The binding site on this histidine kinase/HSP90-like ATPase domain-containing protein from Brumimicrobium posed a mixed chemical problem. Its largely helical surface placed leucine, isoleucine and tyrosine side chains among lysines and arginines, so a binder had to cover nonpolar groups while accommodating positive charge. All structures and binding outcomes reported here were computed, and none was measured.

Target sequence: MNRSNETQIDAHSIYNELNKEFTEFGSKKLIMSHFGEFSQDLVNSLSEGLELILDEKGVPRIVIKRMFSVMIEGLQNIRLHGIKNKGNRQLGHVMIAEKNGSYSVSFGNIIDEDGELILVKYLTKLNKMDLSEQKEYYLNILGNGDMTSKGGAGLGFTTIALKSKSKIEFQFVDYEEDTSYLEMRVEII

Starting 64-residue minibinder: EMTIEEIITAFEPAAESAKDSEDLEELLESLVELFIQFAKTMTEEEKEQLQALIREAFDRIEEE

Co-folded model of the target and the binder:
Amino acid sequence: MNRSNETQIDAHSIYNELNKEFTEFGSKKLIMSHFGEFSQDLVNSLSEGLELILDEKGVPRIVIKRMFSVMIEGLQNIRLHGIKNKGNRQLGHVMIAEKNGSYSVSFGNIIDEDGELILVKYLTKLNKMDLSEQKEYYLNILGNGDMTSKGGAGLGFTTIALKSKSKIEFQFVDYEEDTSYLEMRVEII
Amino acid sequence: EMTIEEIITAFEPAAESAKDSEDLEELLESLVELFIQFAKTMTEEEKEQLQALIREAFDRIEEE
Repeated sequence: MNRSNETQIDAHSIYNELNKEFTEFGSKKLIMSHFGEFSQDLVNSLSEGLELILDEKGVPRIVIKRMFSVMIEGLQNIRLHGIKNKGNRQLGHVMIAEKNGSYSVSFGNIIDEDGELILVKYLTKLNKMDLSEQKEYYLNILGNGDMTSKGGAGLGFTTIALKSKSKIEFQFVDYEEDTSYLEMRVEII
Repeated sequence: EMTIEEIITAFEPAAESAKDSEDLEELLESLVELFIQFAKTMTEEEKEQLQALIREAFDRIEEE
């Protein structure tokens, strides 16, 4: 008997809507996706699987490295900062799609109100920066670095921004009481 | 294991031997990893020196 139906169905509905966005019109080819909990073993397997898929497709090594970097940072963010739902599950997702040689990455996790406020501040600031400003911001985080998980998270988002060709798009979908489901998207060429 | 002085000394030969932007990105990533590794033990002057090298690596990548 499934003991977590209501919790899984709610988050699964959110994931299903996000997934439909990636597969609408058939214009993007889904390369990899996972929704659920992320163990370290799973993160390793997904990252190795992505590298193999991209290598088989003949993707240039520099693009593979950028995709790998972004995936590691995104998946570590899910593991380190995603909160558990009422069913005691730390749910998150990753989706990777390809269109015309460009790659899109989506990842998300459950977040509380405090985390949402901090994230909005960081991402809004980062998205207003040009490349030169992002590089100086990255150096500033390194130099003033509080190497706690909060400081590490800020460095991770800046790494994602420096490796992507787009701004970090993000949204929050209402979820359980006092929580939201965060989704972040970037494009890598 | 390299010291901060050795890292600073090794930068220019490594940058000069880089053949393309991929080599320069690897150098950049290596410098960042070393910065993080030594973050709690570096003096402010050493941090400034290593940050200058990281900035130089960024600049070389943009040149080609």

The binder met the target through its second and third helices. Each variant was compared with the parent, the best design at that point. Mutations always refer to the binder.

Phe35Ala altered a helix 2 residue that lay against Leu142 and Gly143 of the target. Bearing this substitution, the binder was predicted to bind less strongly, and it could not be placed reliably on the target. Glycine leaves room for a ring to approach the backbone, and alanine was probably too small to cover that patch.

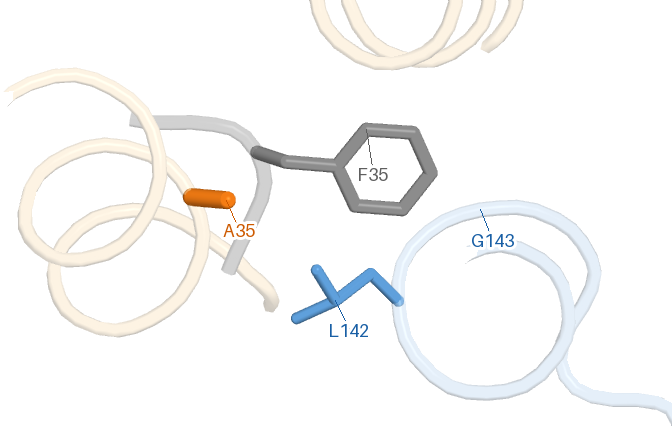
Phe35Ala beside target Leu142 and Gly143, with the old side chain in gray, the new one in orange and target residues in blue. Only one of the repeated predictions is pictured each time, with dashes for its possible hydrogen bonds; the text follows the consensus of the predictions, so the two can differ.

Phe58Trp changed a helix 3 residue that touched target Lys135, Tyr138 and Leu162. In the model, this was a large gain for binding. Tryptophan kept the first two partners and exchanged Leu162 for Leu139, while binder Lys47 gained a hydrogen bond to the backbone of target Gly143. The broader indole ring may have seated helix 3 more snugly. This variant became the parent.

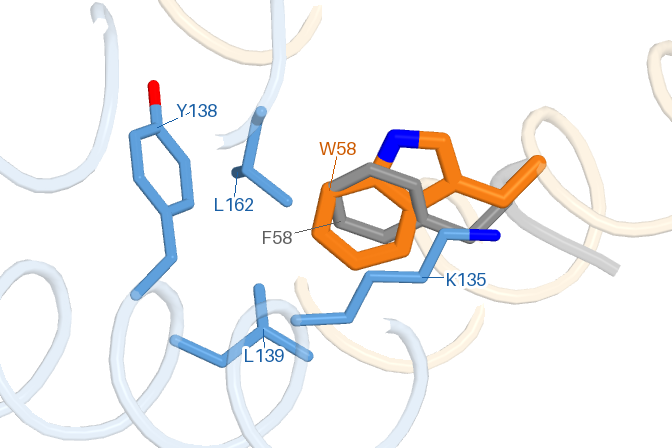
Phe58Trp with target Lys135, Tyr138, Leu139 and Leu162.

Ile36Phe replaced a helix 2 side chain that rested on target Leu142. Swapping in phenylalanine left a weaker predicted binder. The ring contacted target Met147 instead, and binder Val32 shifted from target Tyr138 to Leu142, suggesting that the added bulk disturbed the local fit.

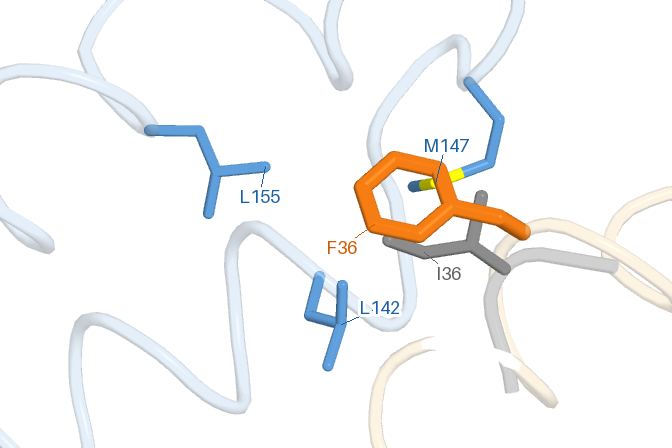
Ile36Phe with target Leu142, Met147 and Leu155.

Glu22Asp shortened a helix 2 residue that lay against target Arg61 and formed a salt bridge with it. For this variant, the modelled interface bound about the same. Aspartate still touched Arg61, without the bridge, and a backbone hydrogen bond to target Lys65 appeared, while binder Glu29 lost its bridge to that lysine. These changes may have offset one another, and the parent was retained.

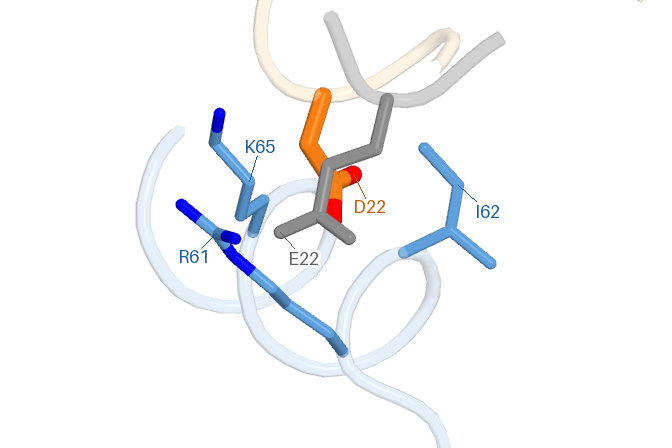
Glu22Asp with target Arg61, Ile62 and Lys65.

Glu25Thr removed a helix 2 carboxylate that bridged target Arg66 and Lys163, on a side chain that also touched target Ile62. With this substitution, the binder was expected to bind less strongly. Threonine kept the Ile62 contact but neither salt bridge, so the lost charge pairing was the likely cause.

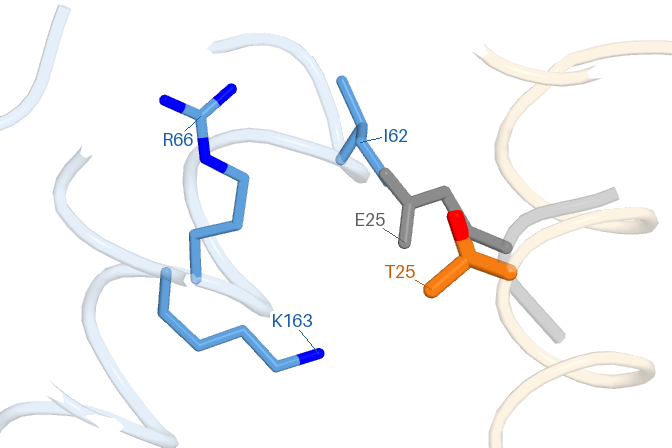
Glu25Thr with target Ile62, Arg66 and Lys163.

Ser21Ala + Glu26Asp + Glu29Asp changed three helix 2 positions. Ser21 only grazed target Ile62, Glu26 paired with target Lys65, and Glu29 paired with both Lys65 and Lys163. The combination was a computed gain for binding. Alanine settled against Ile62, and both aspartates preserved the salt bridges. A better nonpolar contact or less mobile acidic side chains could have contributed, but no mutation was tested alone. All three were carried forward in the new parent.

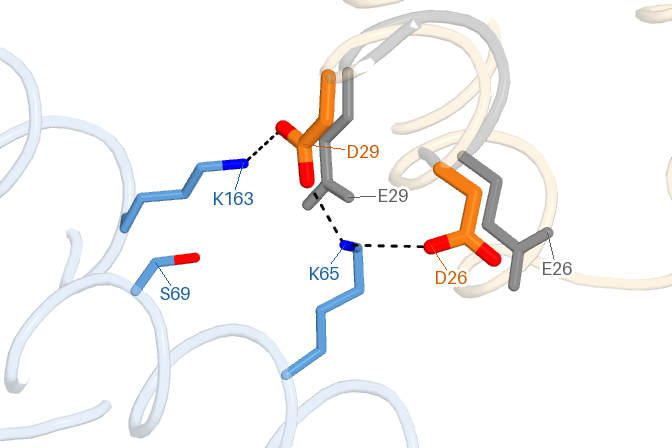
Glu26Asp and Glu29Asp with target Lys65, Ser69 and Lys163.

Val32Asn altered the helix 2 residue that sat against target Tyr138. Introducing asparagine left a much weaker predicted binder, with no dependable bound arrangement. Burying a polar amide against the aromatic ring would probably have cost hydrogen bonds to water without replacing them.

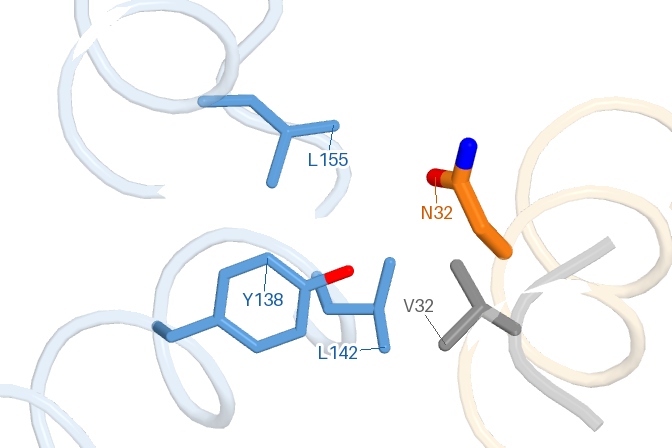
Val32Asn with target Tyr138, Leu142 and Leu155.

Ile36Phe was next applied to the updated parent, in which the isoleucine touched target Leu142 and Met147. For this variant, the interface was predicted to bind worse. Phenylalanine kept Leu142, lost Met147 and reached target Lys150 and Leu155. The ring thus found different partners in two backgrounds and was disfavored in both, implying that isoleucine's compact shape fitted better.

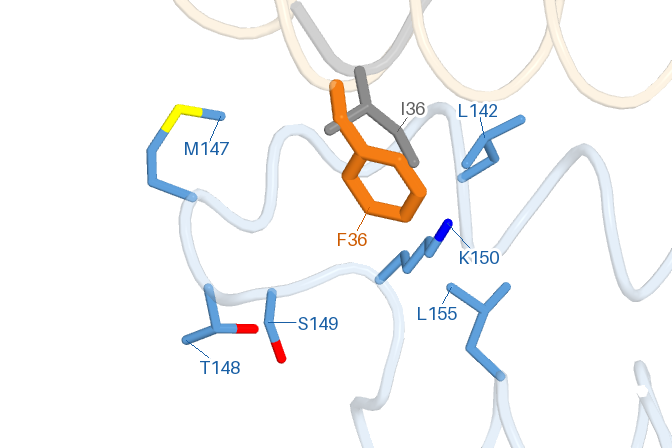
Ile36Phe with target Leu142, Met147, Thr148, Ser149, Lys150 and Leu155.

Asp26Gln + Lys47Ser + Arg55Asn replaced three charged residues. Asp26 bridged target Lys65, and on helix 3, Lys47 hydrogen-bonded to the target's Gly143 backbone while Arg55 bridged target Glu136 and lay on Leu139. Bearing these substitutions, the binder was predicted to bind far less strongly, and its position on the target was uncertain. Neutral replacements could not form either salt bridge, and serine probably fell short of Gly143, although the individual costs were not resolved.

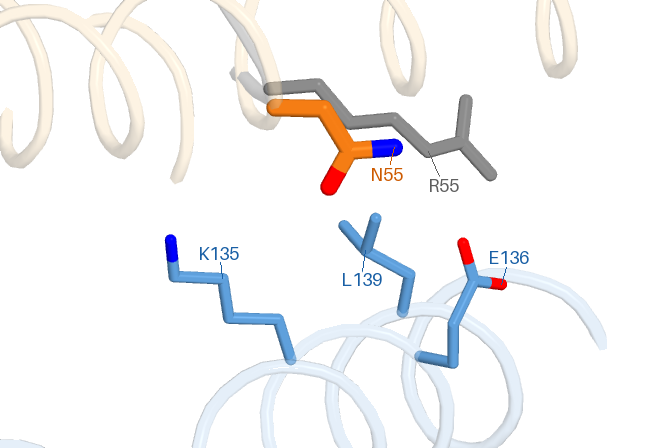
Arg55Asn with target Lys135, Glu136 and Leu139.

Ser30Asn changed a helix 2 residue with no persistent target contact. By the model's account, it made essentially no difference to binding. Asparagine also stayed clear of the target, consistent with a position outside the interface, and it was not adopted.

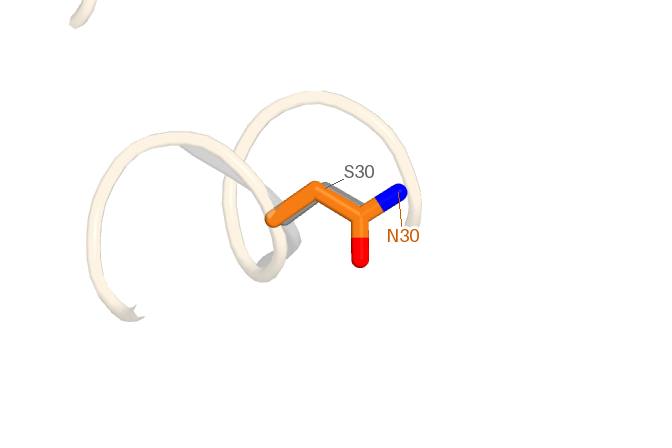
Ser30Asn, with no target residue close enough to be drawn.

Gln51Lys altered a helix 3 residue that rested on target Leu139 and hydrogen-bonded to its backbone. Swapping in lysine left an about equally good predicted binder. The hydrogen bond disappeared but the packing remained, suggesting that the side chain's aliphatic portion mattered more than its amide. The parent was unchanged.

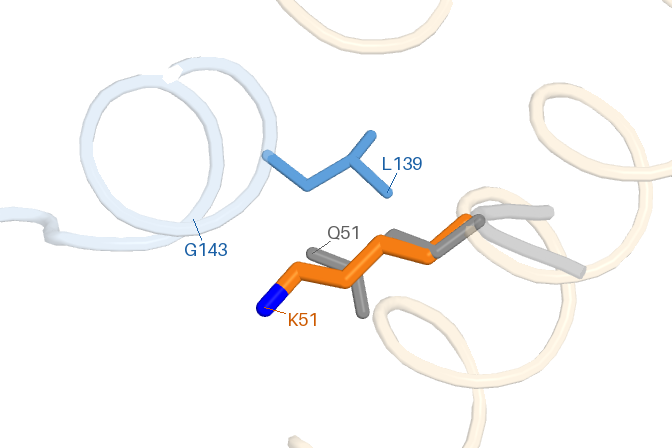
Gln51Lys with target Leu139 and Gly143.

Ala21Tyr + Glu25Asp + Phe35Met involved three contacts. Ala21 touched target Ile62; Glu25 touched target Ile62 and Lys65 and bridged Arg66 and Lys163; Phe35 covered target Leu142 and Gly143. For this variant, the modelled interface bound far worse, and no trustworthy placement emerged. Crowding by tyrosine, aspartate's shorter reach and loss of the flat ring were all plausible causes, but could not be separated.

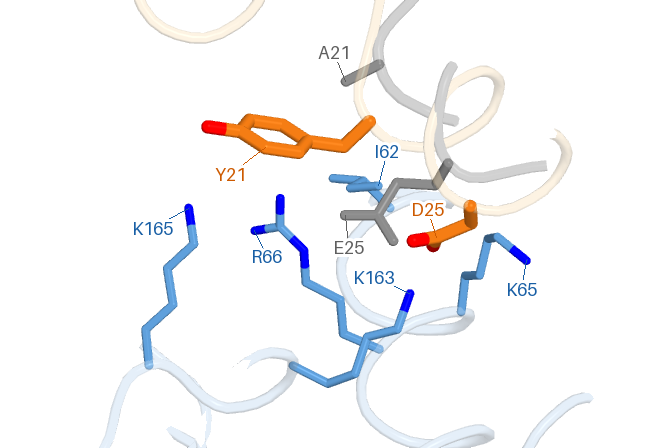
Ala21Tyr and Glu25Asp, with the variant laid onto the parent's pose, beside target Ile62, Lys65, Arg66, Lys163 and Lys165.

Lys47Leu changed, on its own, the residue that hydrogen-bonded to the backbone of target Gly143. Bearing this substitution, the binder was expected to bind much less strongly. Leucine touched Gly143 but made no hydrogen bond. Lysine's amino group had probably satisfied an exposed carbonyl, which a hydrocarbon side chain cannot do.

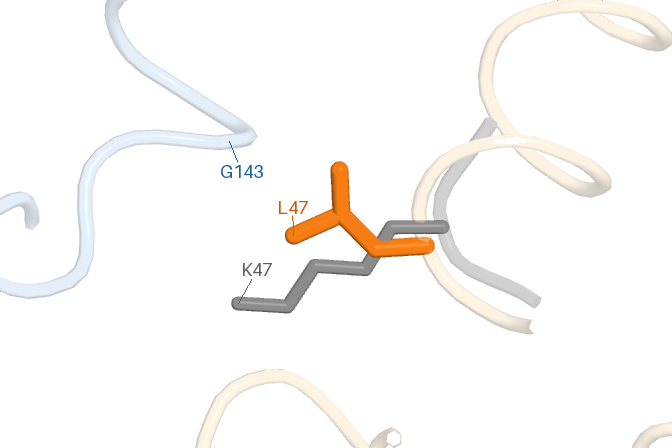
Lys47Leu beside target Gly143.

Glu22Asp + Ile36Gly + Glu62Ala spanned both contacting helices. Glu22 touched and bridged target Arg61, Ile36 lay against target Leu142 and Met147, and binder Glu62 bridged target Lys135. The set was a large computed loss for binding. Asp22 touched Arg61 and Lys65 and bridged the latter, Gly36 and Ala62 made no lasting contacts, and binder Val32 picked up Leu142. Because Glu22Asp alone had been roughly neutral in an earlier parent, the loss more likely arose from the other two mutations, which removed packing and a salt bridge; glycine also tends to destabilize helices.

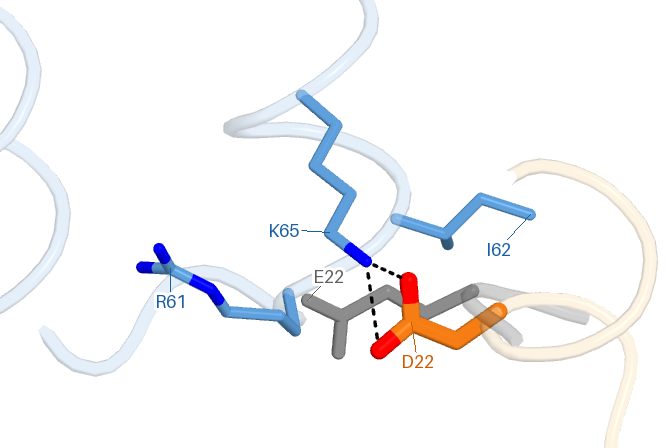
Glu22Asp with target Arg61, Ile62 and Lys65.

Asp29Trp replaced the acid that bridged target Lys65 and Lys163. Swapping in tryptophan left a weaker predicted binder. The ring lay against target Tyr138, Leu162 and Lys163, but both bridges vanished, binder Glu25 lost its bridge to Lys163, and binder Trp58 lost contact with Tyr138. The new packing apparently did not repay the disruption.

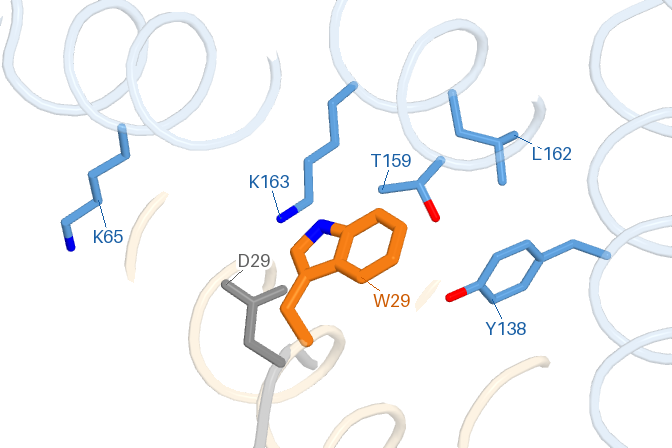
Asp29Trp with target Lys65, Tyr138, Thr159, Leu162 and Lys163.

The best design overall carried Ser21Ala + Glu26Asp + Glu29Asp + Phe58Trp. It was predicted to bind far better than the starting design, through a confidently modelled interface.

Final sequence: EMTIEEIITAFEPAAESAKDAEDLEDLLDSLVELFIQFAKTMTEEEKEQLQALIREAWDRIEEE

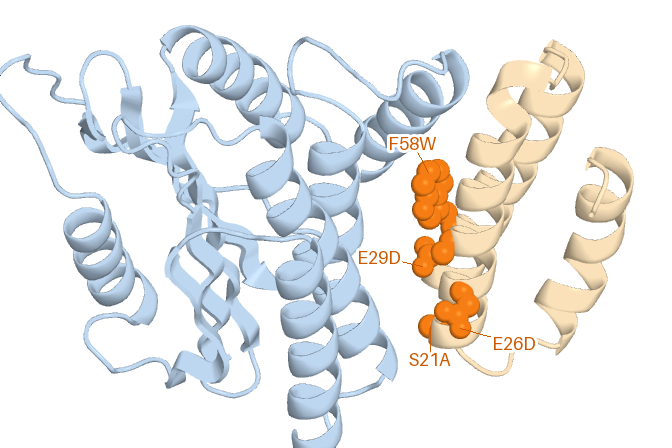
The whole final complex, with the target in pale blue, the binder in pale orange and side chains that differ from the start as orange spheres.

The predictions favored a nonpolar center flanked by matched polar groups. On the binder, that center comprised Val32, Phe35 and Ile36 over target Tyr138, Leu142, Gly143 and Met147, with Trp58 against target Lys135, Tyr138 and Leu139. Acids at binder positions 25, 26 and 29 suited the target's Lys65, Arg66 and Lys163, alongside a small Ala21 on target Ile62. On helix 3, the predictions favored keeping Lys47 for the target's Gly143 backbone. Binder Arg55 and Glu62 paired with target Glu136 and Lys135, although neither was tested alone, and neither Ile54 nor its contact with target Leu139 was probed directly.

Binder positions 22, 30 and 51 tolerated the single replacements tried. The changes to avoid, according to the predictions, were a polar residue at 32, a small one at 35, phenylalanine at 36, loss of the acid at 25 or 29, and a nonpolar residue at 47.